# A nanobody against Helicobacter acylphosphatase

How do you grip a protein surface where strands carrying greasy side chains run alongside loops crowded with acids? A binder has to cover the nonpolar patches, satisfy exposed backbone groups and find room among the charges, all at once. That is the problem posed by this site on an acylphosphatase from an unclassified Helicobacter.

Here is the target: MTYHILATGKVQGVGFRNMTERLAKLLNLKGTVQNLENGQVEIYINADEKDLESLKASLFEGNSKSRLDKLDCKVIDDIDFEDFVVLR

And here is our starting nanobody: QVQLVESGGGLVQAGGSLRLSCTASGYAVSLLDVAWYRQAPGKERELVAAIYISSSKAYADSVKGRFTISRDNTKNTVSLQMDSLKPEDTAVYYCNARRERPGSDAAETFWGQGTQVTVSS

Predicted starting complex, target first:
């Protein structure tokens, strides 16, 4: 399945995208992560429910600089990603 | 200022082909993450295909194997070759580009004007 995820909180300028990339690669997941102009981080991820829940739990644990307040997750029509890409 | 100009839309019979082009001006296309989106009446805009700065690609599953995204740096153009077209591919197709904005946490985003693709049965 492909999930569209919006992360809300202190998530920009704090290494959140790089952390997301590391976690996705550890779980062997493909997709993208990018900062939005409204301060959110947008994630697209190819995952099953088990891997999605693992990713979400790790994102909420965060790093020493980030604070994740909310993840809005939605199943979307499938997208085939070749890799996990951090969009700058 | 980055501008995106789309071309190549039109009316085609089912099973036919079209090639969409998105030409960038004001910035090198090799430094942009570029995507094609489409929007049918009454539906949300959806990703069709993307080509990233790394040259990694993404395709909506509904178009994979039929559509091919490519970048030509010498023409500063990203193209979408659309083969085996179906009536459900009917939509306005938009070129979207994103570039890194120095000193900002978020990328700068640009949209083309849209080009209509109509596939008759």
């Amino acid at each position: 399945m492909t999930y569209h995820i919006l992360a809300t909180g202190k998530v920009q300028g704090v290494g959140f995208r790089n952390m997301t990339e590391r976690l996705a690669k550890l779980l062997n997941l493909k997709g993208t992560v990018q900062n939005l102009e409204n301060g959110q981080v947008e994630i697209y991820i190819n995952a099953d429910e088990k891997d999605l829940e693992s990713l979400k739990a790790s994102l909420f644990e965060g790093n020493s600089k980030s604070r994740l307040d909310k993840l809005d997750c939605k199943v979307i029509d499938d997208i085939d990603f070749e890799d996990f890409v951090v969009l700058r | 200022q980055v501008q995106l100009v789309e071309s190549g839309g039109g009316l085609v019979q089912a099973g036919g082909s079209l090639r969409l082009s998105c030409t960038a001006s004001g910035y090198a296309v090799s430094l942009l993450d570029v995507a094609w989106y489409r929007q049918a009446p009454g539906k949300e805009r959806e990703l069709v295909a993307a080509i990233y700065i790394s040259s990694s690609k993404a395709y909506a599953d509904s178009v994979k194997g039929r559509f091919t995204i490519s970048r030509d740096n010498t023409k500063n153009t990203v193209s979408l070759q659309m083969d085996s077209l179906k009536p459900e591919d009917t939509a306005v197709y938009y070129c979207n580009a994103r570039r890194e904005r120095p000193g900002s946490d978020a990328a700068e985003t640009f949209w083309g004007q849209g080009t209509q693709v109509t596939v008759s049965s």

Numbering runs sequentially along each chain, without an antibody scheme. Every structure is computed, and every verdict on binding comes from a prediction of the interface rather than a measurement.

In the starting model, the binder's CDR2 and neighboring framework lie along the target's stretch from Asp78 to Leu87, while CDR3 reaches toward Gln34, Asn35 and Glu37. A script chooses the mutations, always in the binder, and each trial builds on the current lead, the best design so far.

## A107V and E108N

We begin in CDR3, where Ala107 grazes the target's Asn35, Glu37 and Arg88, and Glu108 brushes Glu37. With A107V and E108N in place, predicted binding falls. Val107 settles against Asn35, while Asn108 stays marginal. The binder's Arg98 gains a salt bridge to Glu42, but its Arg101 loses one to Glu37, perhaps a poor exchange. We keep the starting design.

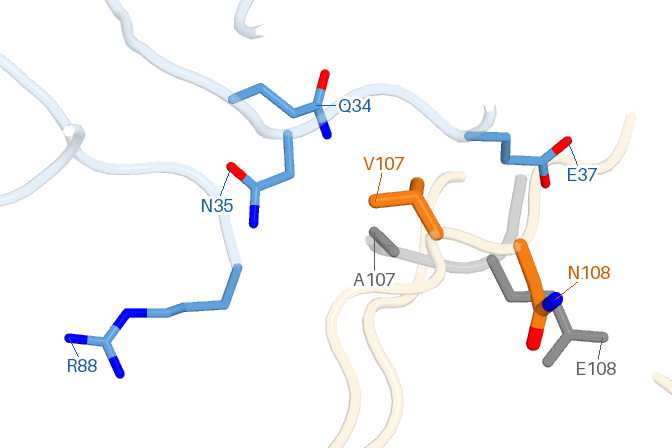
A107V and E108N, with old side chains gray, new ones orange, and the target's Gln34, Asn35, Glu37 and Arg88 blue. The close-ups each come from a single predicted structure, whose polar contacts are dashed; the text counts only contacts that most of the models share.

## Y52S and R98K

Tyr52, in CDR2, rests on the target's Thr32, Val85 and Leu87; Arg98, in CDR3, hydrogen-bonds to and presses against Gln34. Computationally, the double mutant binds far less well than the current lead, and no reliable pose emerges. Serine probably leaves the nonpolar patch uncovered, though the lysine could also be responsible.

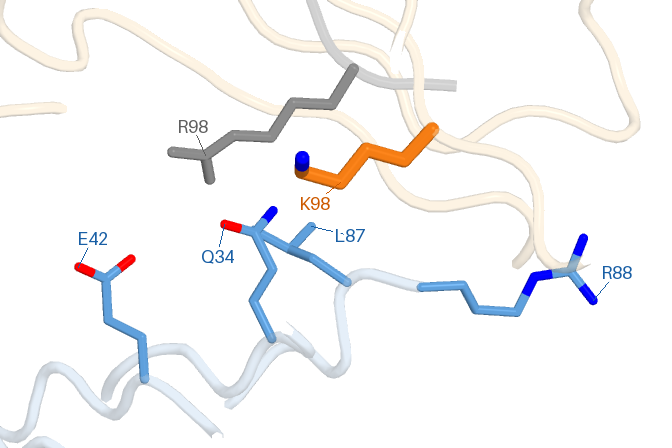
R98K beside the target's Gln34, Glu42, Leu87 and Arg88.

## Y52F and A58V

Now Tyr52 loses only its hydroxyl, while its CDR2 neighbor Ala58, which sits against the target's Phe81, grows to valine. Our calculations indicate that this pair strongly disfavors complex formation, leaving the binder's placement uncertain. The hydroxyl may matter, or valine may crowd Phe81; we cannot separate the two.

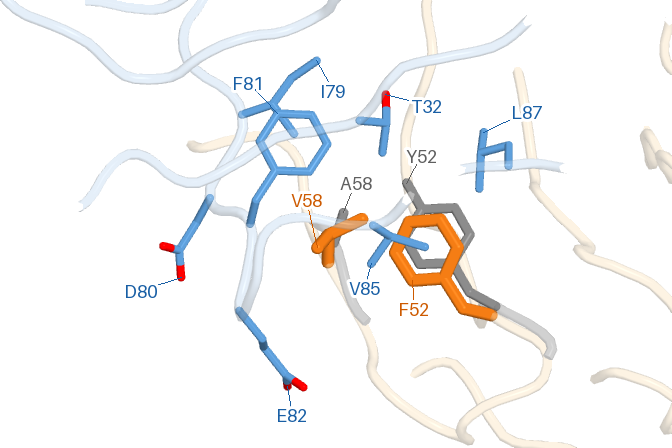
Y52F and A58V laid onto the earlier pose, near the target's Thr32, Phe81, Val85 and Leu87.

## Y52D, S55Y and Y59W

All three lie in CDR2. Tyr52 covers its patch, Ser55 skims the target's Glu82, and Tyr59 pairs backbone to backbone with Asp80. These mutations likely make a much looser binder, and the model finds no convincing arrangement. A carboxylate against valine and leucine would be costly, though either new aromatic ring might also interfere.

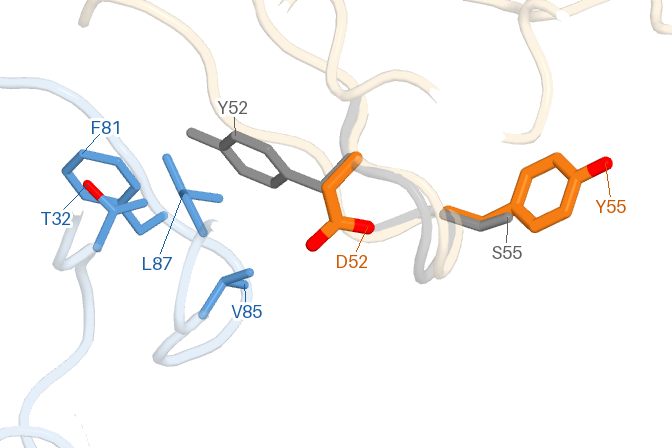
Y52D and S55Y laid onto the earlier pose, with the target's Thr32, Phe81, Val85 and Leu87.

## K57Y and A107D

Lys57, in CDR2, lies against the target's Glu82 and makes backbone hydrogen bonds with it, while Ala107 lightly touches Asn35, Glu37 and Arg88. With both replaced, predicted binding appears sharply diminished, and the pose is unresolved. Removing a positive charge and adding a negative one plausibly suits this acidic surface badly.

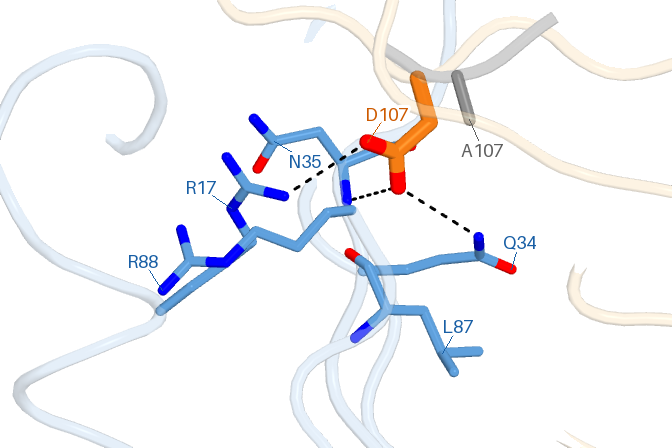
A107D near the target's Arg17, Gln34, Asn35, Leu87 and Arg88.

## R99I and A107P

Both CDR3 residues are lightly engaged: Arg99 with the target's Arg88, and Ala107 with the same neighbors as before. Here we have a binder predicted to underperform the current lead. Ile99 stays peripheral and Pro107 leans on Gln34, but the binder's Arg101 again loses its salt bridge to Glu37, possibly because the loop shifts.

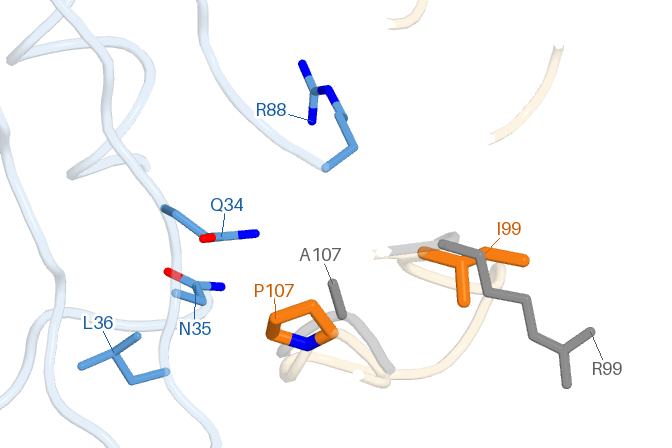
R99I and A107P with the target's Gln34, Asn35, Leu36 and Arg88.

## Y52N, K57S and R101K

This trial touches Tyr52 on its patch, Lys57 beside the target's Glu82, and Arg101, the CDR3 partner of Glu37. With these mutations in place, computed binding falls steeply, and no trustworthy complex forms. Shortening both CDR2 side chains probably sacrifices packing, but no single mutation can take the blame.

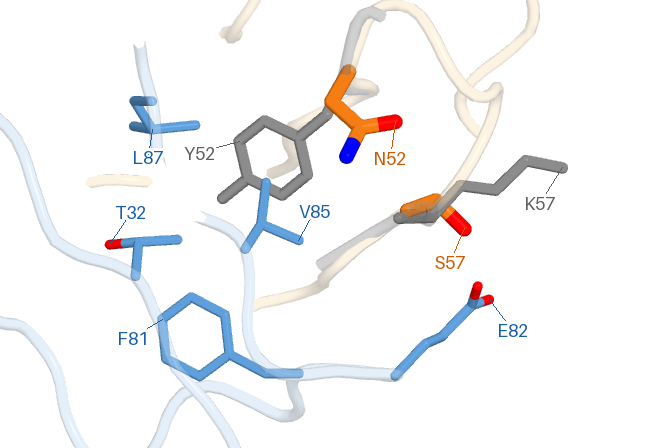
Y52N and K57S laid onto the earlier pose, near the target's Thr32, Glu82, Val85 and Leu87.

## Y52V and D105E

Tyr52 becomes a small hydrophobe. Asp105, which in CDR3 touches the target's Gln12 and has a backbone hydrogen bond with Asn35, lengthens by one carbon. Computationally, this variant binds much less favorably and has no dependable pose. Valine may be too short to span Thr32, Val85 and Leu87, although the glutamate confounds that reading.

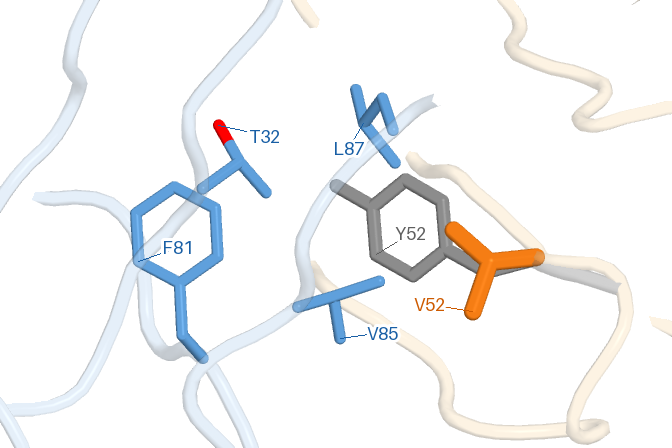
Y52V laid onto the earlier pose, facing the target's Thr32, Phe81, Val85 and Leu87.

## A107V

Now we take A107V alone, replacing the alanine that grazes the target's Asn35, Glu37 and Arg88. Our calculations indicate that it disfavors complex formation. Valine again meets Asn35, the binder's Arg98 gains Glu42, and its Arg101 loses Glu37. So valine suffices for that exchange of salt bridges, which seems unhelpful in this version of the loop. The starting design remains the current lead.

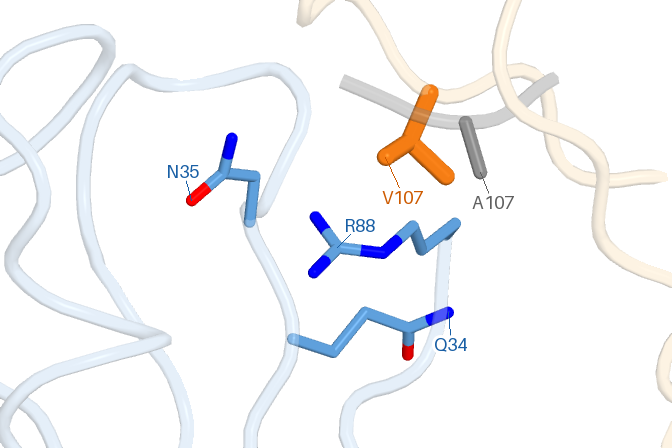
A107V with the target's Gln34, Asn35 and Arg88.

## A58S and E100G

Ala58 contacts the target's Phe81, and Glu100, in CDR3, lies against Arg88. The two mutations likely make a far looser binder, one the model cannot place with confidence. Serine brings a polar group to an aromatic ring, and glycine removes a side chain and frees the loop; either could hurt.

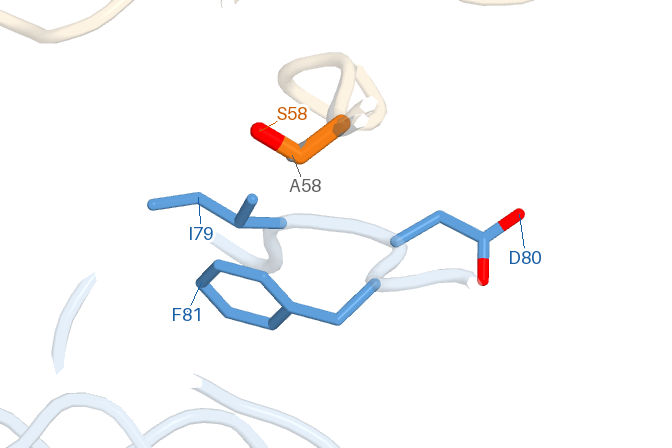
A58S next to the target's Ile79, Asp80 and Phe81.

## L31S and Y59L

Leu31, in CDR1, has no lasting contact with the target, and Tyr59 holds Asp80 through its backbone. In the presence of these mutations, predicted binding appears enhanced. Ser31 remains uninvolved and Leu59 keeps the backbone bond, so the contacts do not explain the gain. Both mutations go forward in the new current lead.

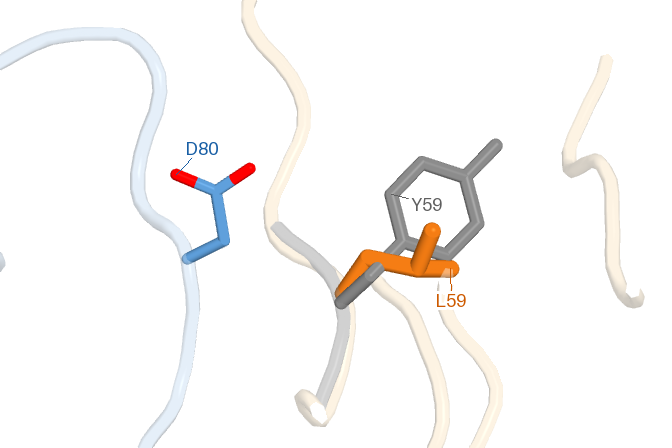
Y59L beside the target's Asp80.

## Y52H and L59G

Tyr52 still covers the target's Thr32, Val85 and Leu87, and Leu59 pairs with Asp80. This binder is predicted to fall far short of the current lead, with no settled pose. Histidine offers a smaller, more polar ring, and glycine may loosen the backbone that meets Asp80. We keep neither.

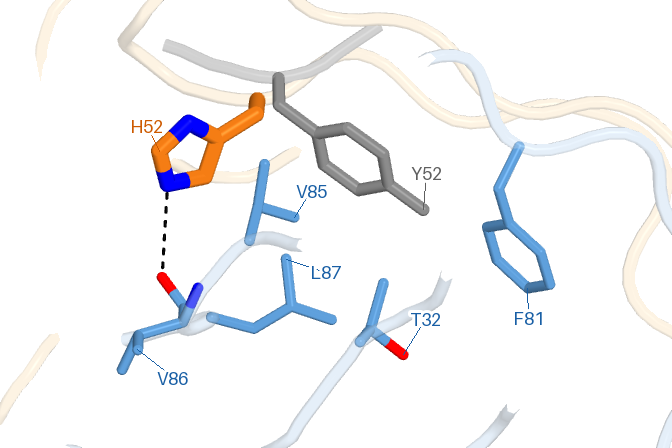
Y52H with the target's Thr32, Phe81, Val85, Val86 and Leu87.

## D105T and A107D

In the current lead, Asp105 touches the target's Gln12 and hydrogen-bonds with Gly13 and Asn35, while Ala107 skims Glu37 and Arg88. With both mutations in place, modelled binding drops heavily. Thr105 bonds to Gln12 and keeps Asn35 but loses Gly13; Asp107 bonds to Gln34 and meets Arg88. Elsewhere, the binder's Asp61 comes close to the like charge of Asp78. These contacts do not readily explain so large a loss, and we discard the pair.

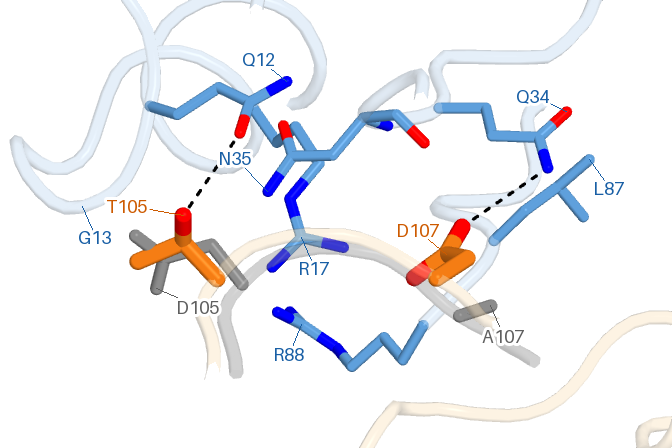
D105T and A107D among the target's Gln12, Gly13, Gln34, Asn35 and Arg88.

## S54N, R98H and S104G

Neither Ser54 in CDR2 nor Ser104 in CDR3 steadily touches the target, whereas Arg98 hydrogen-bonds to Gln34. Computationally, the triple mutant binds more favorably than the current lead.

His98 preserves that bond and also packs against Leu87 and Arg88. Asn54 brushes Asp83 and Val85, and Gly104 stays clear. The binder's Asp33 now meets Leu87 and its Glu100 forms a salt bridge with Arg17, although Asp61 sits near the like-charged Asp78. A compact ring may fit beside the target's Arg88 better than another arginine does, but the credit belongs to the group. All three go forward.

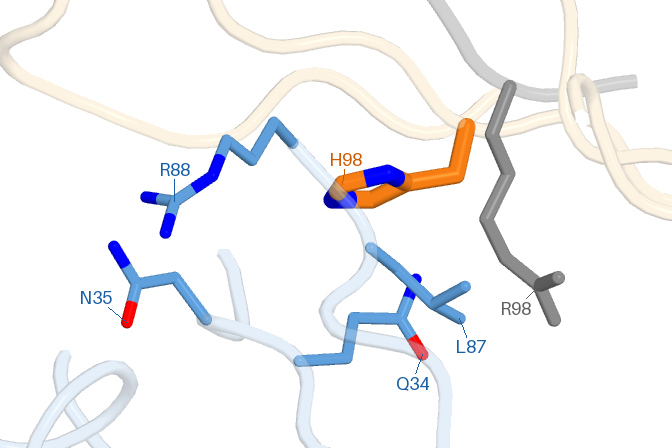
R98H with the target's Gln34, Asn35, Leu87 and Arg88.

## Y52N and D105T

Tyr52 retains its usual partners, while Asp105 now only grazes the target's Gln12. Our calculations indicate that these mutations strongly disfavor the complex, and no credible pose remains. Losing the ring is a plausible cause, but D105T has also appeared in another poor variant. The current lead stands.

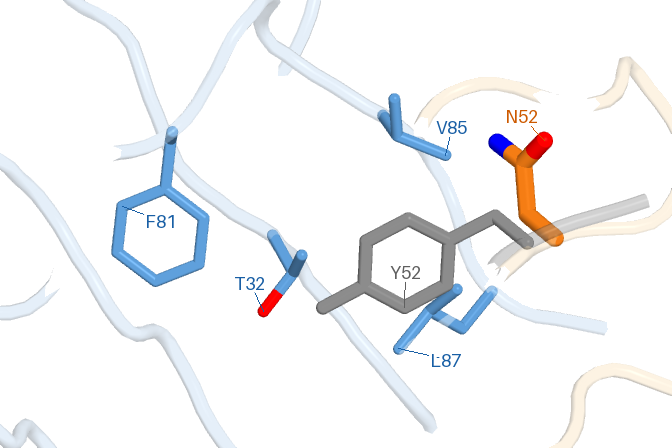
Y52N facing the target's Thr32, Phe81, Val85 and Leu87.

## T109I

Thr109, in CDR3, makes a backbone hydrogen bond with the target's Glu37. T109I likely makes a much looser binder. Isoleucine packs on Leu36 and Glu37, but the hydrogen bond disappears. The binder's His98 also lets go of Leu87 and Arg88, and its Ala107 leaves Asn35. This mutation stands alone, so we can infer that a small polar residue positions the loop better. Threonine stays.

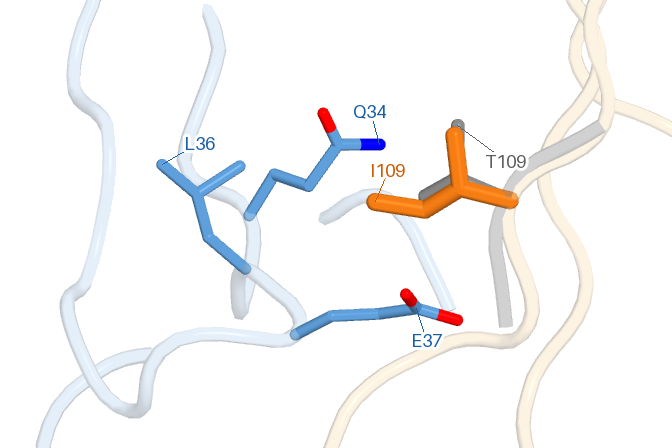
T109I near the target's Gln34, Leu36 and Glu37.

## A107V in the current lead

Ala107 now rests against the target's Asn35 and Leu36. In the presence of valine, predicted binding appears enhanced. Val107 keeps those contacts and extends to Glu37, although the binder's His98 loses its packing on Leu87 and Arg88. The mutation that hurt the starting design helps here, probably because the altered loop presents it differently. We carry it forward.

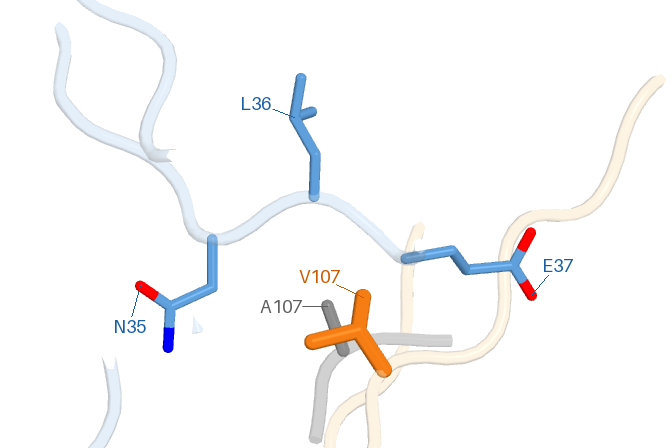
A107V against the target's Asn35, Leu36 and Glu37.

## S56P

Ser56, in CDR2, lightly touches the target's Glu82, Asp83 and Val85. The proline variant is predicted to underperform the current lead. Pro56 packs on Asp83 and Val85, and the binder's Glu100 gains a backbone bond with Arg88, so the contacts do not account for the decline. Proline may strain the loop; we keep serine.

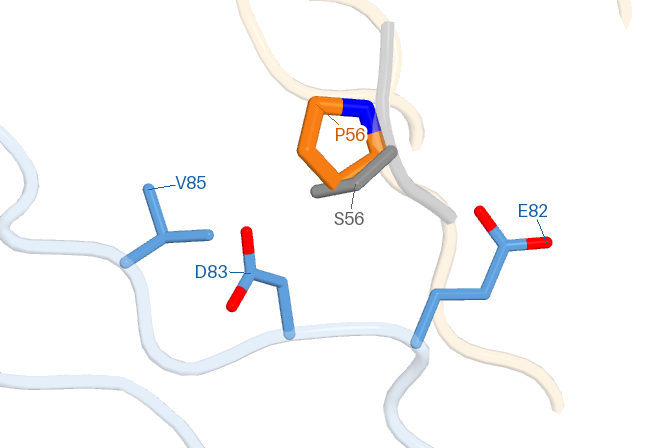
S56P beside the target's Glu82, Asp83 and Val85.

## A106G and E108N

In CDR3, Ala106 now makes no consistent target contact, and Glu108 brushes the target's Glu37. With these mutations in place, computed binding rises. Gly106 remains free and Asn108 still only skims Glu37. Removing an acid near an acid may help, as may a more flexible loop, but neither is isolated. We keep both.

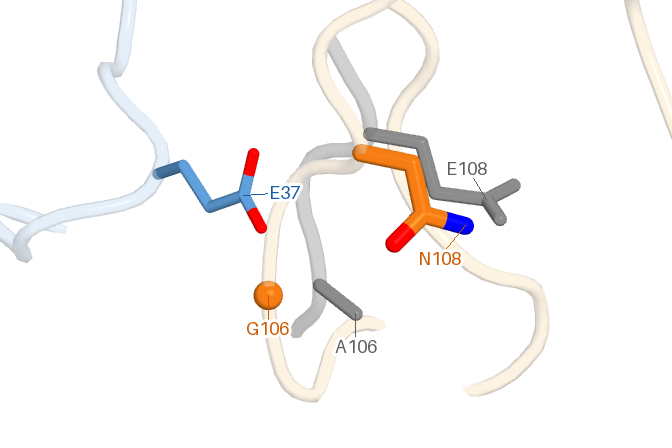
A106G and E108N near the target's Glu37.

## What this target asks of a binder

That brings us to the best design overall: QVQLVESGGGLVQAGGSLRLSCTASGYAVSSLDVAWYRQAPGKERELVAAIYINSSKALADSVKGRFTISRDNTKNTVSLQMDSLKPEDTAVYYCNAHRERPGGDGVNTFWGQGTQVTVSS

It carries L31S, S54N, Y59L, R98H, S104G, A106G, A107V and E108N. It is predicted to bind far better than the starting design, with a confidently modelled interface.

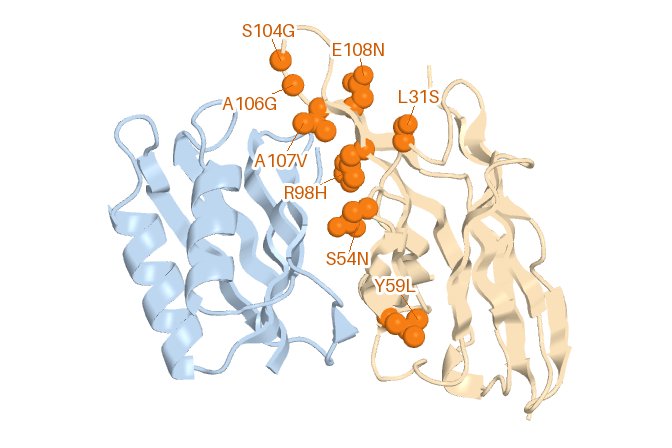
The final complex, with the target pale blue, the binder pale orange, and side chains that differ from the start as orange spheres.

The predictions favor preserving the backbone pairing of the binder's Lys57, Leu59 and Asp61 with the target's Glu82, Asp80 and Asp78, flanked by salt bridges from Glu44 to the target's Lys74 and from Lys64 to its Asp80. Nonpolar cover comes from the binder's Leu47 on Tyr44, Ile79 and Phe81, its small Ala58 on Phe81, and its Tyr52 on Thr32, Val85 and Leu87. Every variant replacing Tyr52 fares far worse computationally, though always with other mutations aboard.

In CDR3, the predictions favor a hydrogen-bonding residue such as His98 facing the target's Gln34, acidic Glu100 facing Arg17, and small, polar Thr109 facing Glu37. Valine at binder position 107 suits Asn35, but only in the remodelled loop.

They argue against isoleucine at 109 and proline at 56, and, less directly, against aspartate at 107 or shrinking Tyr52. Above all, they favor judging each side chain in its present surroundings, since added packing can accompany a weaker predicted complex.